The target is a bacterial EthD domain-containing protein. The site considered here spans helices and adjoining strand residues, mixing charged side chains with hydrophobic surface, and the binder is a nanobody. All structures and binding effects described below come from computational modelling, and none has been measured.

Target sequence: MHKLMVFIRRPADPAEFEERWSHEFVPRAERMPGVRRVTLTRVTGGLPGSLDLHLVHEFYFDDADTLRAAMESPEGRQAGQALMAFASAEVTLTFAEHLEMDLDNTPGAG

Starting nanobody sequence: EVQLVESGGGVVQPGGSLRLSCVASRITRSLFLMAWYRQTPGNQRDWLATILLDWFTQYADSVKGRFTVSRDNAKNTVYLQMNSLRPEDTALYYCRDQEHEYWGQGTLVTVSS

Folding the sequences together gives this model.
Amino acid sequence: MHKLMVFIRRPADPAEFEERWSHEFVPRAERMPGVRRVTLTRVTGGLPGSLDLHLVHEFYFDDADTLRAAMESPEGRQAGQALMAFASAEVTLTFAEHLEMDLDNTPGAG
Amino acid sequence: EVQLVESGGGVVQPGGSLRLSCVASRITRSLFLMAWYRQTPGNQRDWLATILLDWFTQYADSVKGRFTVSRDNAKNTVYLQMNSLRPEDTALYYCRDQEHEYWGQGTLVTVSS
Repeated sequence: MHKLMVFIRRPADPAEFEERWSHEFVPRAERMPGVRRVTLTRVTGGLPGSLDLHLVHEFYFDDADTLRAAMESPEGRQAGQALMAFASAEVTLTFAEHLEMDLDNTPGAG
Repeated sequence: EVQLVESGGGVVQPGGSLRLSCVASRITRSLFLMAWYRQTPGNQRDWLATILLDWFTQYADSVKGRFTVSRDNAKNTVYLQMNSLRPEDTALYYCRDQEHEYWGQGTLVTVSS
């Protein structure tokens, strides 16, 4: 699978940021065509010297072409425009291949 | 594969403005992720600005507020508007297709009195 990773650094006003995030960005982004899974990670802390992240929001797609089409769609463009209106300094976008392994592959275990 | 050609470079006085163009040809899809870089002799290419589609933009601190990246999808062209130019902006300017890692040939900008 492929995913769009939205990294959000700690904003000056986290409560104001999250209000605009949840009302202006999330509803539009979740409507992108081809989204198969959405995850939101709220960063609760880190070791000294770690990245100063607040949220990681990830959108999963079947492949790179589906991810690209979602971002080019009217829904994707509207979500991006909303995001840039309030969060241009805090946000970094990354595209990634996502691989998973299920460690519980033993047949008949319990 | 994609061919990128920069233009619009030239000689300009400090405080002046230039608009660079990057025209893409041999493309099978619309441009997705494009960037501008610059290079002085003996140094690595420095990232300046990125545009994703026609709306998500990012800038290096050294040019933020002075440079603006934009695009015209109908012309397969990416622009770099450079305002308030300084002597340290003198460099060879390149556009890059970040998705496919293709570079243009560059266009020279000289800022001098």

Numbering runs sequentially along each chain and follows no antibody scheme. In the starting design, the first baseline, CDR1 residues R29, S30 and F32 gather around target R68, with R29 also forming a salt bridge to target D65. In CDR2, L52, L53 and W55 surround target M71, D54 pairs with target R77, and F56 rests on target M84, V91 and L93. CDR3 contributes a salt bridge from E99 to target R68.

For this binder, F32->Y + F56->Y is predicted to be roughly binding-neutral. In CDR1, Y32 still meets target R68 and F95 but leaves M71. In CDR2, Y56 trades target V91 for T92 and hydrogen-bonds to the backbone of L93. Both hydroxyls seem to be accommodated, although gains and losses may cancel. The baseline is unchanged.

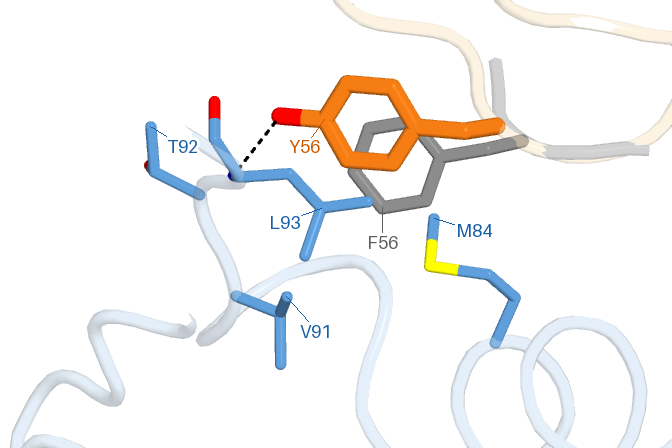
F56->Y beside target M84, V91, T92 and L93, with the old side chain in gray, the new one in orange and target residues in blue. Dashes in these pictures mark polar contacts in a single prediction; the description keeps to bonds found in a majority of the models.

The L31->I + W55->R mutant is predicted to bind far less tightly than the baseline, and cannot be placed reliably on the target. Binder L31 only grazes target R68, whereas W55 covers target M71, R77 and G80. Replacing that ring with a positive charge near R77 is a plausible cause, though the edits are not separated.

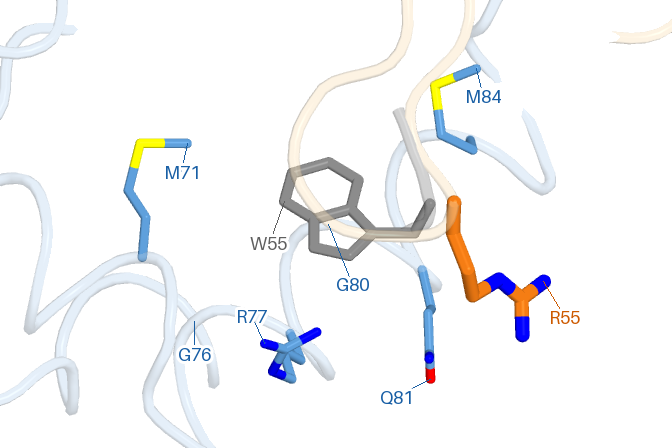
W55->R, laid onto the earlier design's pose, near target M71, R77 and G80.

The L53->N mutant shows poorer predicted binding. The CDR2 leucine lies against target M71 and E72, and with asparagine the model no longer settles on a binding mode. This single edit suggests that a small polar amide is a poor substitute for nonpolar bulk beside the methionine.

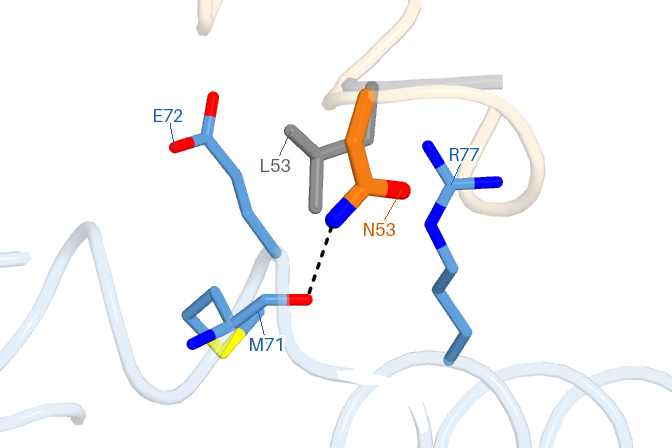
L53->N with target M71, E72 and R77.

For this binder, F32->L + L33->V + L53->I is expected to hinder binding. Binder I53 keeps the leucine's contacts and V33 newly reaches target F95, but L32 loses target M71, and binder S30 loses its hydrogen bond to target E72. The smaller side chain at 32 may fill its space less well, but any of these edits could contribute.

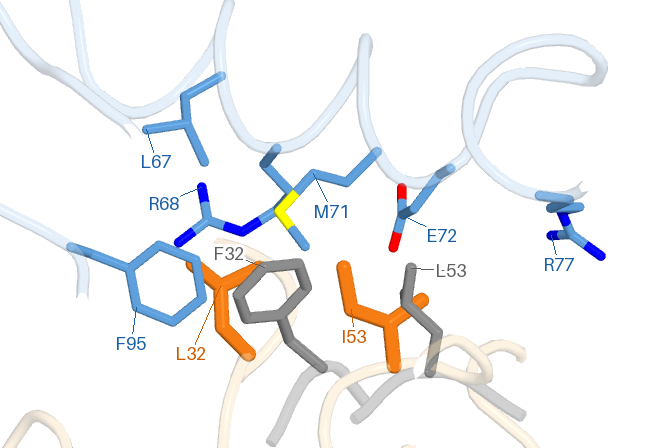
F32->L + L53->I among target R68, M71, E72 and F95.

The complex with the L33->I + T57->A + E99->R mutant is modelled as weaker than the baseline, and its geometry is uncertain. Binder L33 and T57 have little contact to lose. E99->R, however, turns the salt-bridge partner of target R68 into another positive charge, so repulsion is a reasonable, if unproven, explanation.

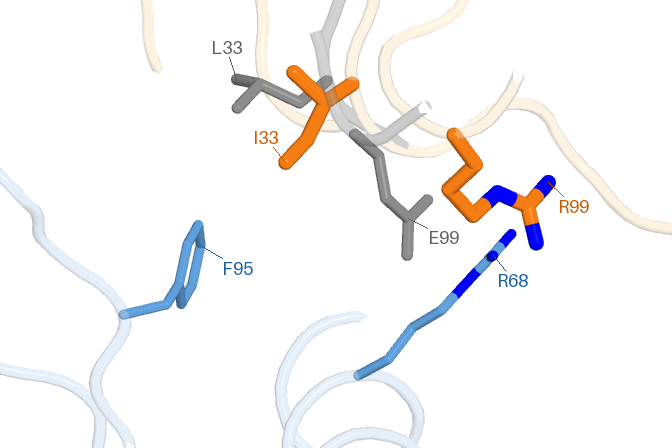
E99->R + L33->I with target R68 and F95.

The L31->I + E99->W mutant shows better predicted binding and becomes the baseline. Binder I31 remains peripheral, while W99 gives up the salt bridge and lies against target A64, R68 and F95. An indole can cover both an arginine side chain and neighbouring hydrophobic surface, which may be worth more than an exposed ion pair. The rest of the binder adjusts: L33 reaches target F95, W55 reaches target M84, and R29 switches from target D65 to E72.

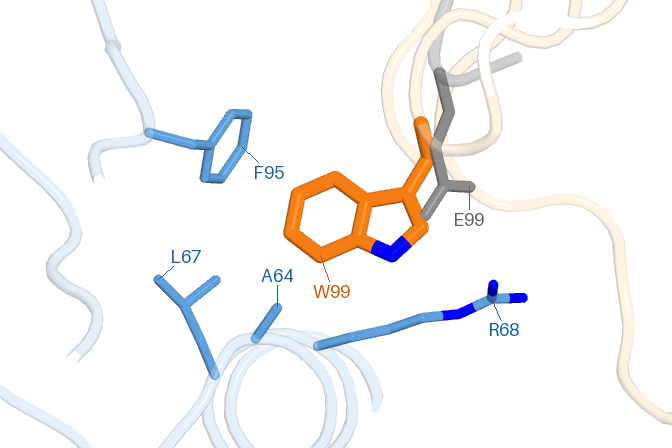
E99->W with target A64, L67, R68 and F95.

For this binder, R29->F + S30->R + F32->M is predicted to hinder binding severely, leaving no dependable model of the complex. The edits remove the salt bridge from binder R29 to target E72, add a positive charge where S30 makes a backbone hydrogen bond to target R68, and take away the ring resting on target R68, M71 and E72. Their individual costs cannot be distinguished.

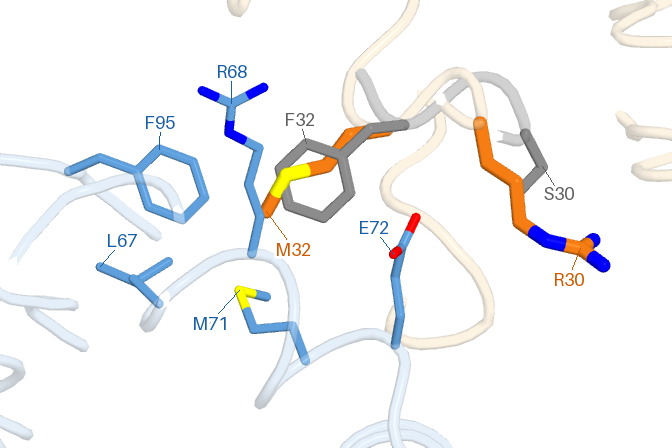
F32->M + S30->R near target R68, M71, E72 and F95.

The F32->R + F56->S mutant is expected to bind much less tightly than the baseline, again without a well-defined placement. Binder position 32 would now present a positive charge beside target R68, and serine at 56 is probably too short to cover target M84 and L93 as phenylalanine does. Aromatic packing is thus removed from both loops at once.

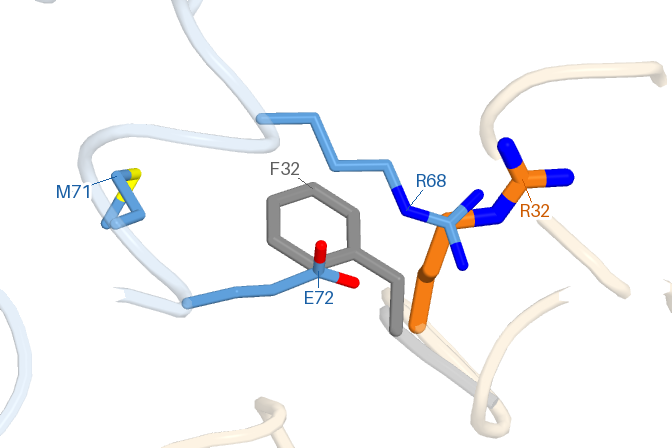
F32->R, laid onto the earlier design's pose, beside target R68, M71 and E72.

The H100->W mutant shows poorer predicted binding. The CDR3 histidine only brushes target R68, and tryptophan makes similarly marginal contact with target D65 and R68. The larger ring finds no real packing at this charged edge, although the contacts do not explain why it should do harm.

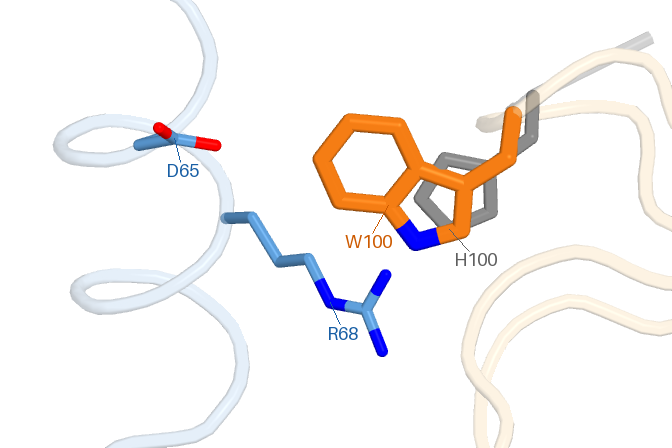
H100->W with target D65 and R68.

For this binder, L52->I + W55->I + F56->Y is predicted to help binding, and all three edits pass into the baseline. Binder I52 keeps target F95 but leaves M71. I55 sits against target R77, G80 and Q81, giving up the tryptophan's contacts with M71, M84 and L93, while Y56 adds target M71 and G80 to M84 and L93. The smaller residue at 55 may make room for the tyrosine, which would fit the lack of gain when F56->Y appeared earlier beside W55, but no edit is isolated.

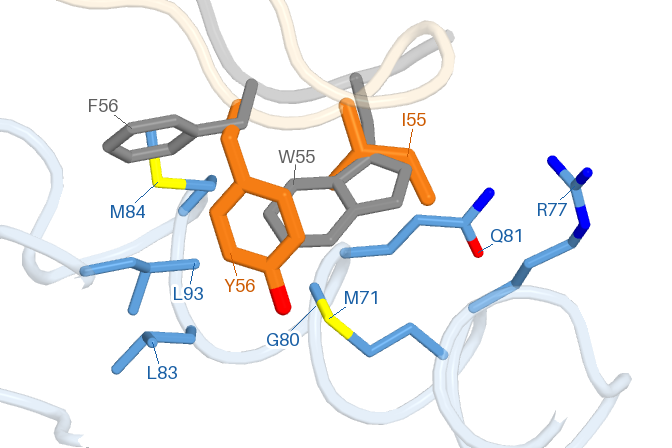
W55->I + F56->Y among target M71, R77, G80, Q81, M84 and L93.

The complex with the H100->E mutant is computed to be tighter than the baseline, which it replaces. Where histidine hardly reaches target R68, glutamate forms a salt bridge with it, and binder R29 returns from target E72 to D65. Since tryptophan fared worse here, charge complementarity appears to suit position 100 better than bulk.

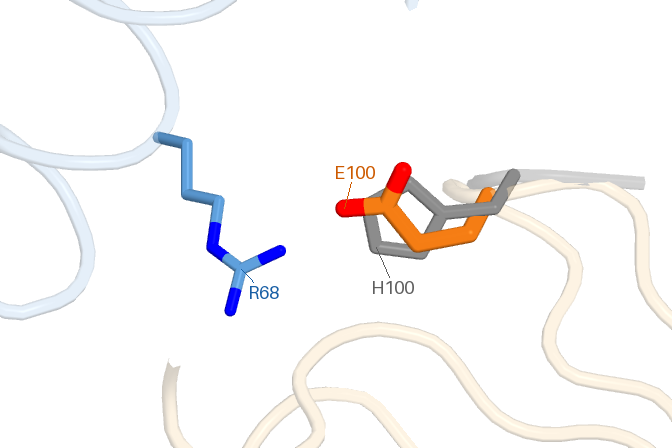
H100->E with target R68.

The S30->G mutant shows essentially unchanged predicted binding and is not retained. Glycine preserves the backbone hydrogen bond to target R68, which suggests that the serine side chain adds little in this context. Binder R29 gains a salt bridge to target E72 and F32 loses target F95, with no evident net effect.

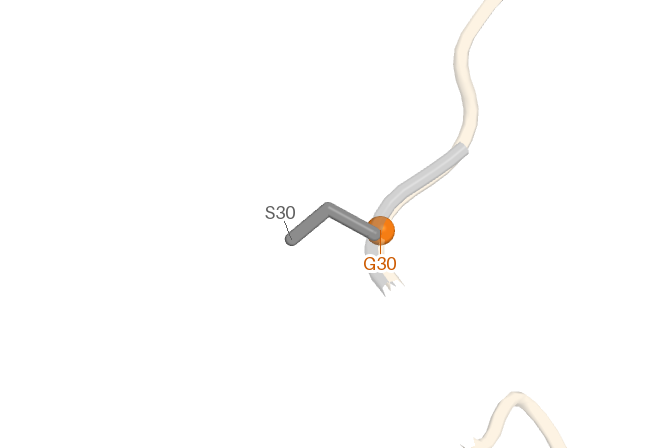
S30->G, with no target residue near enough to be drawn.

For this binder, Q98->D is modelled as about binding-neutral, so the baseline stands. Neither side chain at this CDR3 position makes persistent contact with the target. The added negative charge presumably does little because it has no partner.

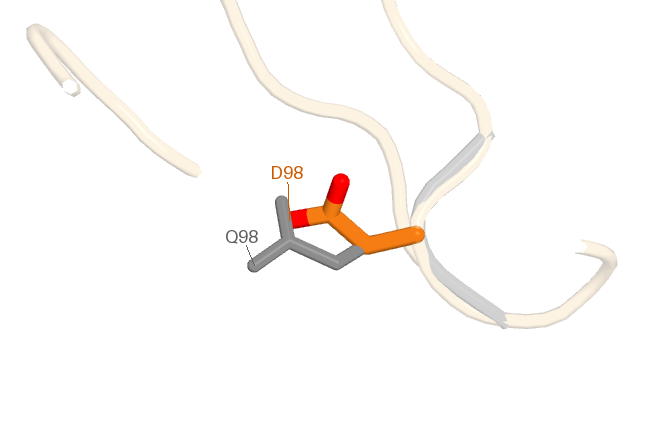
Q98->D, with no target residue within drawing range.

The T28->P + S30->G mutant is predicted to bind about as tightly as the baseline and is not adopted. Binder position 28 stays off the interface, G30 keeps the backbone hydrogen bond to target R68, and R29 adds another. This part of CDR1 appears to tolerate both a rigid proline and a flexible glycine.

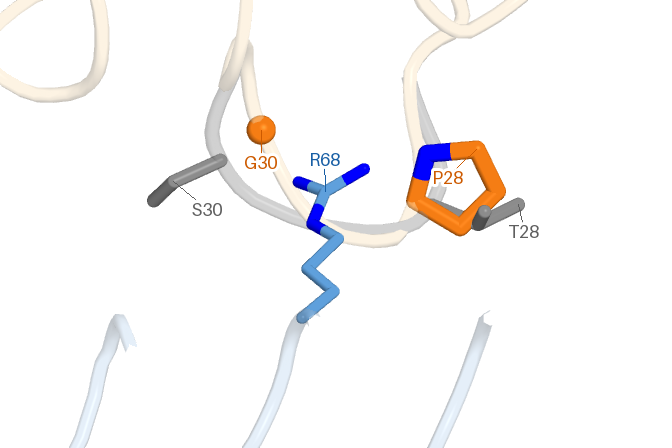
S30->G + T28->P with target R68.

The W99->E mutant shows far poorer predicted binding. Restoring the original glutamate recovers its salt bridge to target R68, but removes the ring's packing against target A64, R68 and F95, and binder E100 loses its own bridge. The two acids seem to compete for one arginine. This reversal isolates position 99 and supports the tryptophan as the main source of the earlier gain from L31->I + E99->W.

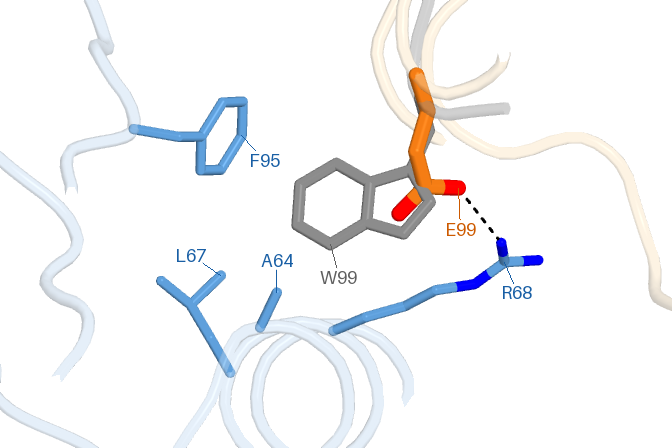
W99->E with target A64, L67, R68 and F95.

For this binder, R29->K + S30->G + Q98->D is expected to be roughly binding-neutral, and the baseline is kept. Binder K29 still lies along target R68, positive charge beside positive charge, but makes no salt bridge to target D65. Binder E100 also loses its bridge, while L53 regains target M71. The contacts do not fully explain this tolerance, which cautions against giving any one ion pair too much weight.

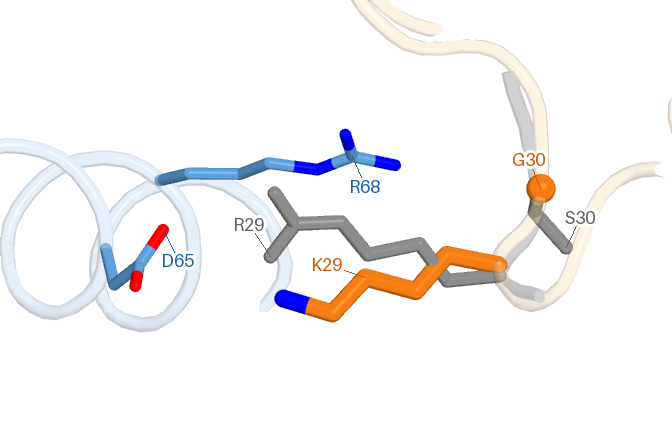
R29->K + S30->G with target D65 and R68.

The complex with the L53->R + Q58->S mutant is predicted to be much weaker than the baseline, and no trustworthy arrangement emerges. Binder L53 lies against target E72 and R77, and Q58 against target T92. An arginine at 53 might pair with E72 but would also approach R77. The result agrees with the loss from L53->N, although shortening Q58 may share the responsibility.

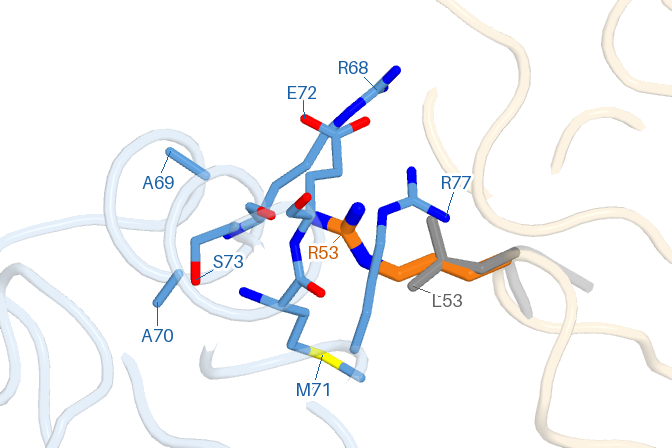
L53->R, laid onto the earlier design's pose, near target M71, E72 and R77.

The F32->L + L33->A + Y56->W mutant shows much poorer predicted binding. Binder L32 loses target M71 and E72, and A33 scarcely reaches target F95. W56 picks up target L83 and V91 but leaves M71 and G80, and binder E100 loses its salt bridge. Thinner packing around target M71 and F95 is a likely cause, though it cannot be assigned to one edit.

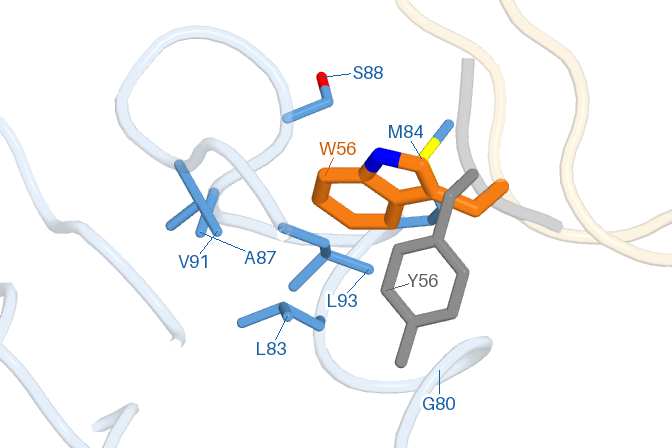
Y56->W among target G80, L83, M84, V91 and L93.

The best design overall is therefore the baseline established by H100->E. It carries L31->I + L52->I + W55->I + F56->Y + E99->W + H100->E, has a confidently modelled interface, and is predicted to bind far better than the starting nanobody.

Final nanobody sequence: EVQLVESGGGVVQPGGSLRLSCVASRITRSIFLMAWYRQTPGNQRDWLATIILDIYTQYADSVKGRFTVSRDNAKNTVYLQMNSLRPEDTALYYCRDQWEEYWGQGTLVTVSS

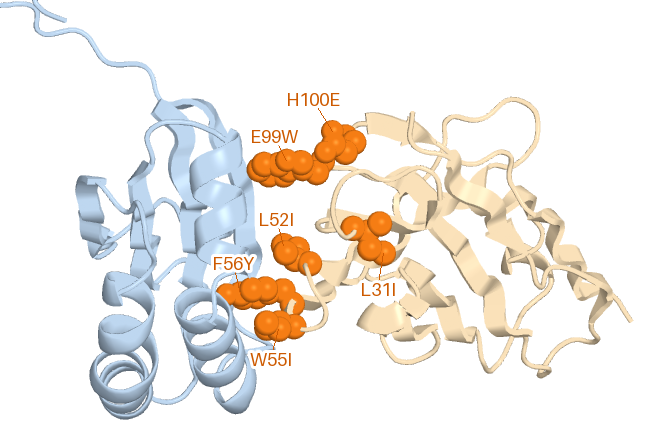
The whole final complex, with the target in pale blue, the binder in pale orange and side chains that differ from the start as orange spheres.

For this target, the predictions favor hydrophobic coverage of M71, M84, L93 and F95, together with close engagement of R68. The clearest preferences on the binder are tryptophan at 99, spanning target A64, R68 and F95, glutamate at 100 beside R68, and leucine over asparagine at 53. Evidence from combined edits also favors an aromatic residue at 32 and isoleucines at 52 and 55 alongside tyrosine at 56. Binder D54 pairs with target R77 but is never varied, while positions 28, 30 and 98 accept the edits tried, and 29 accepts lysine. The predictions argue against glutamate in place of W99, tryptophan at 100 and, less certainly, smaller side chains at 32 or 33 and new arginines facing target R68 or R77.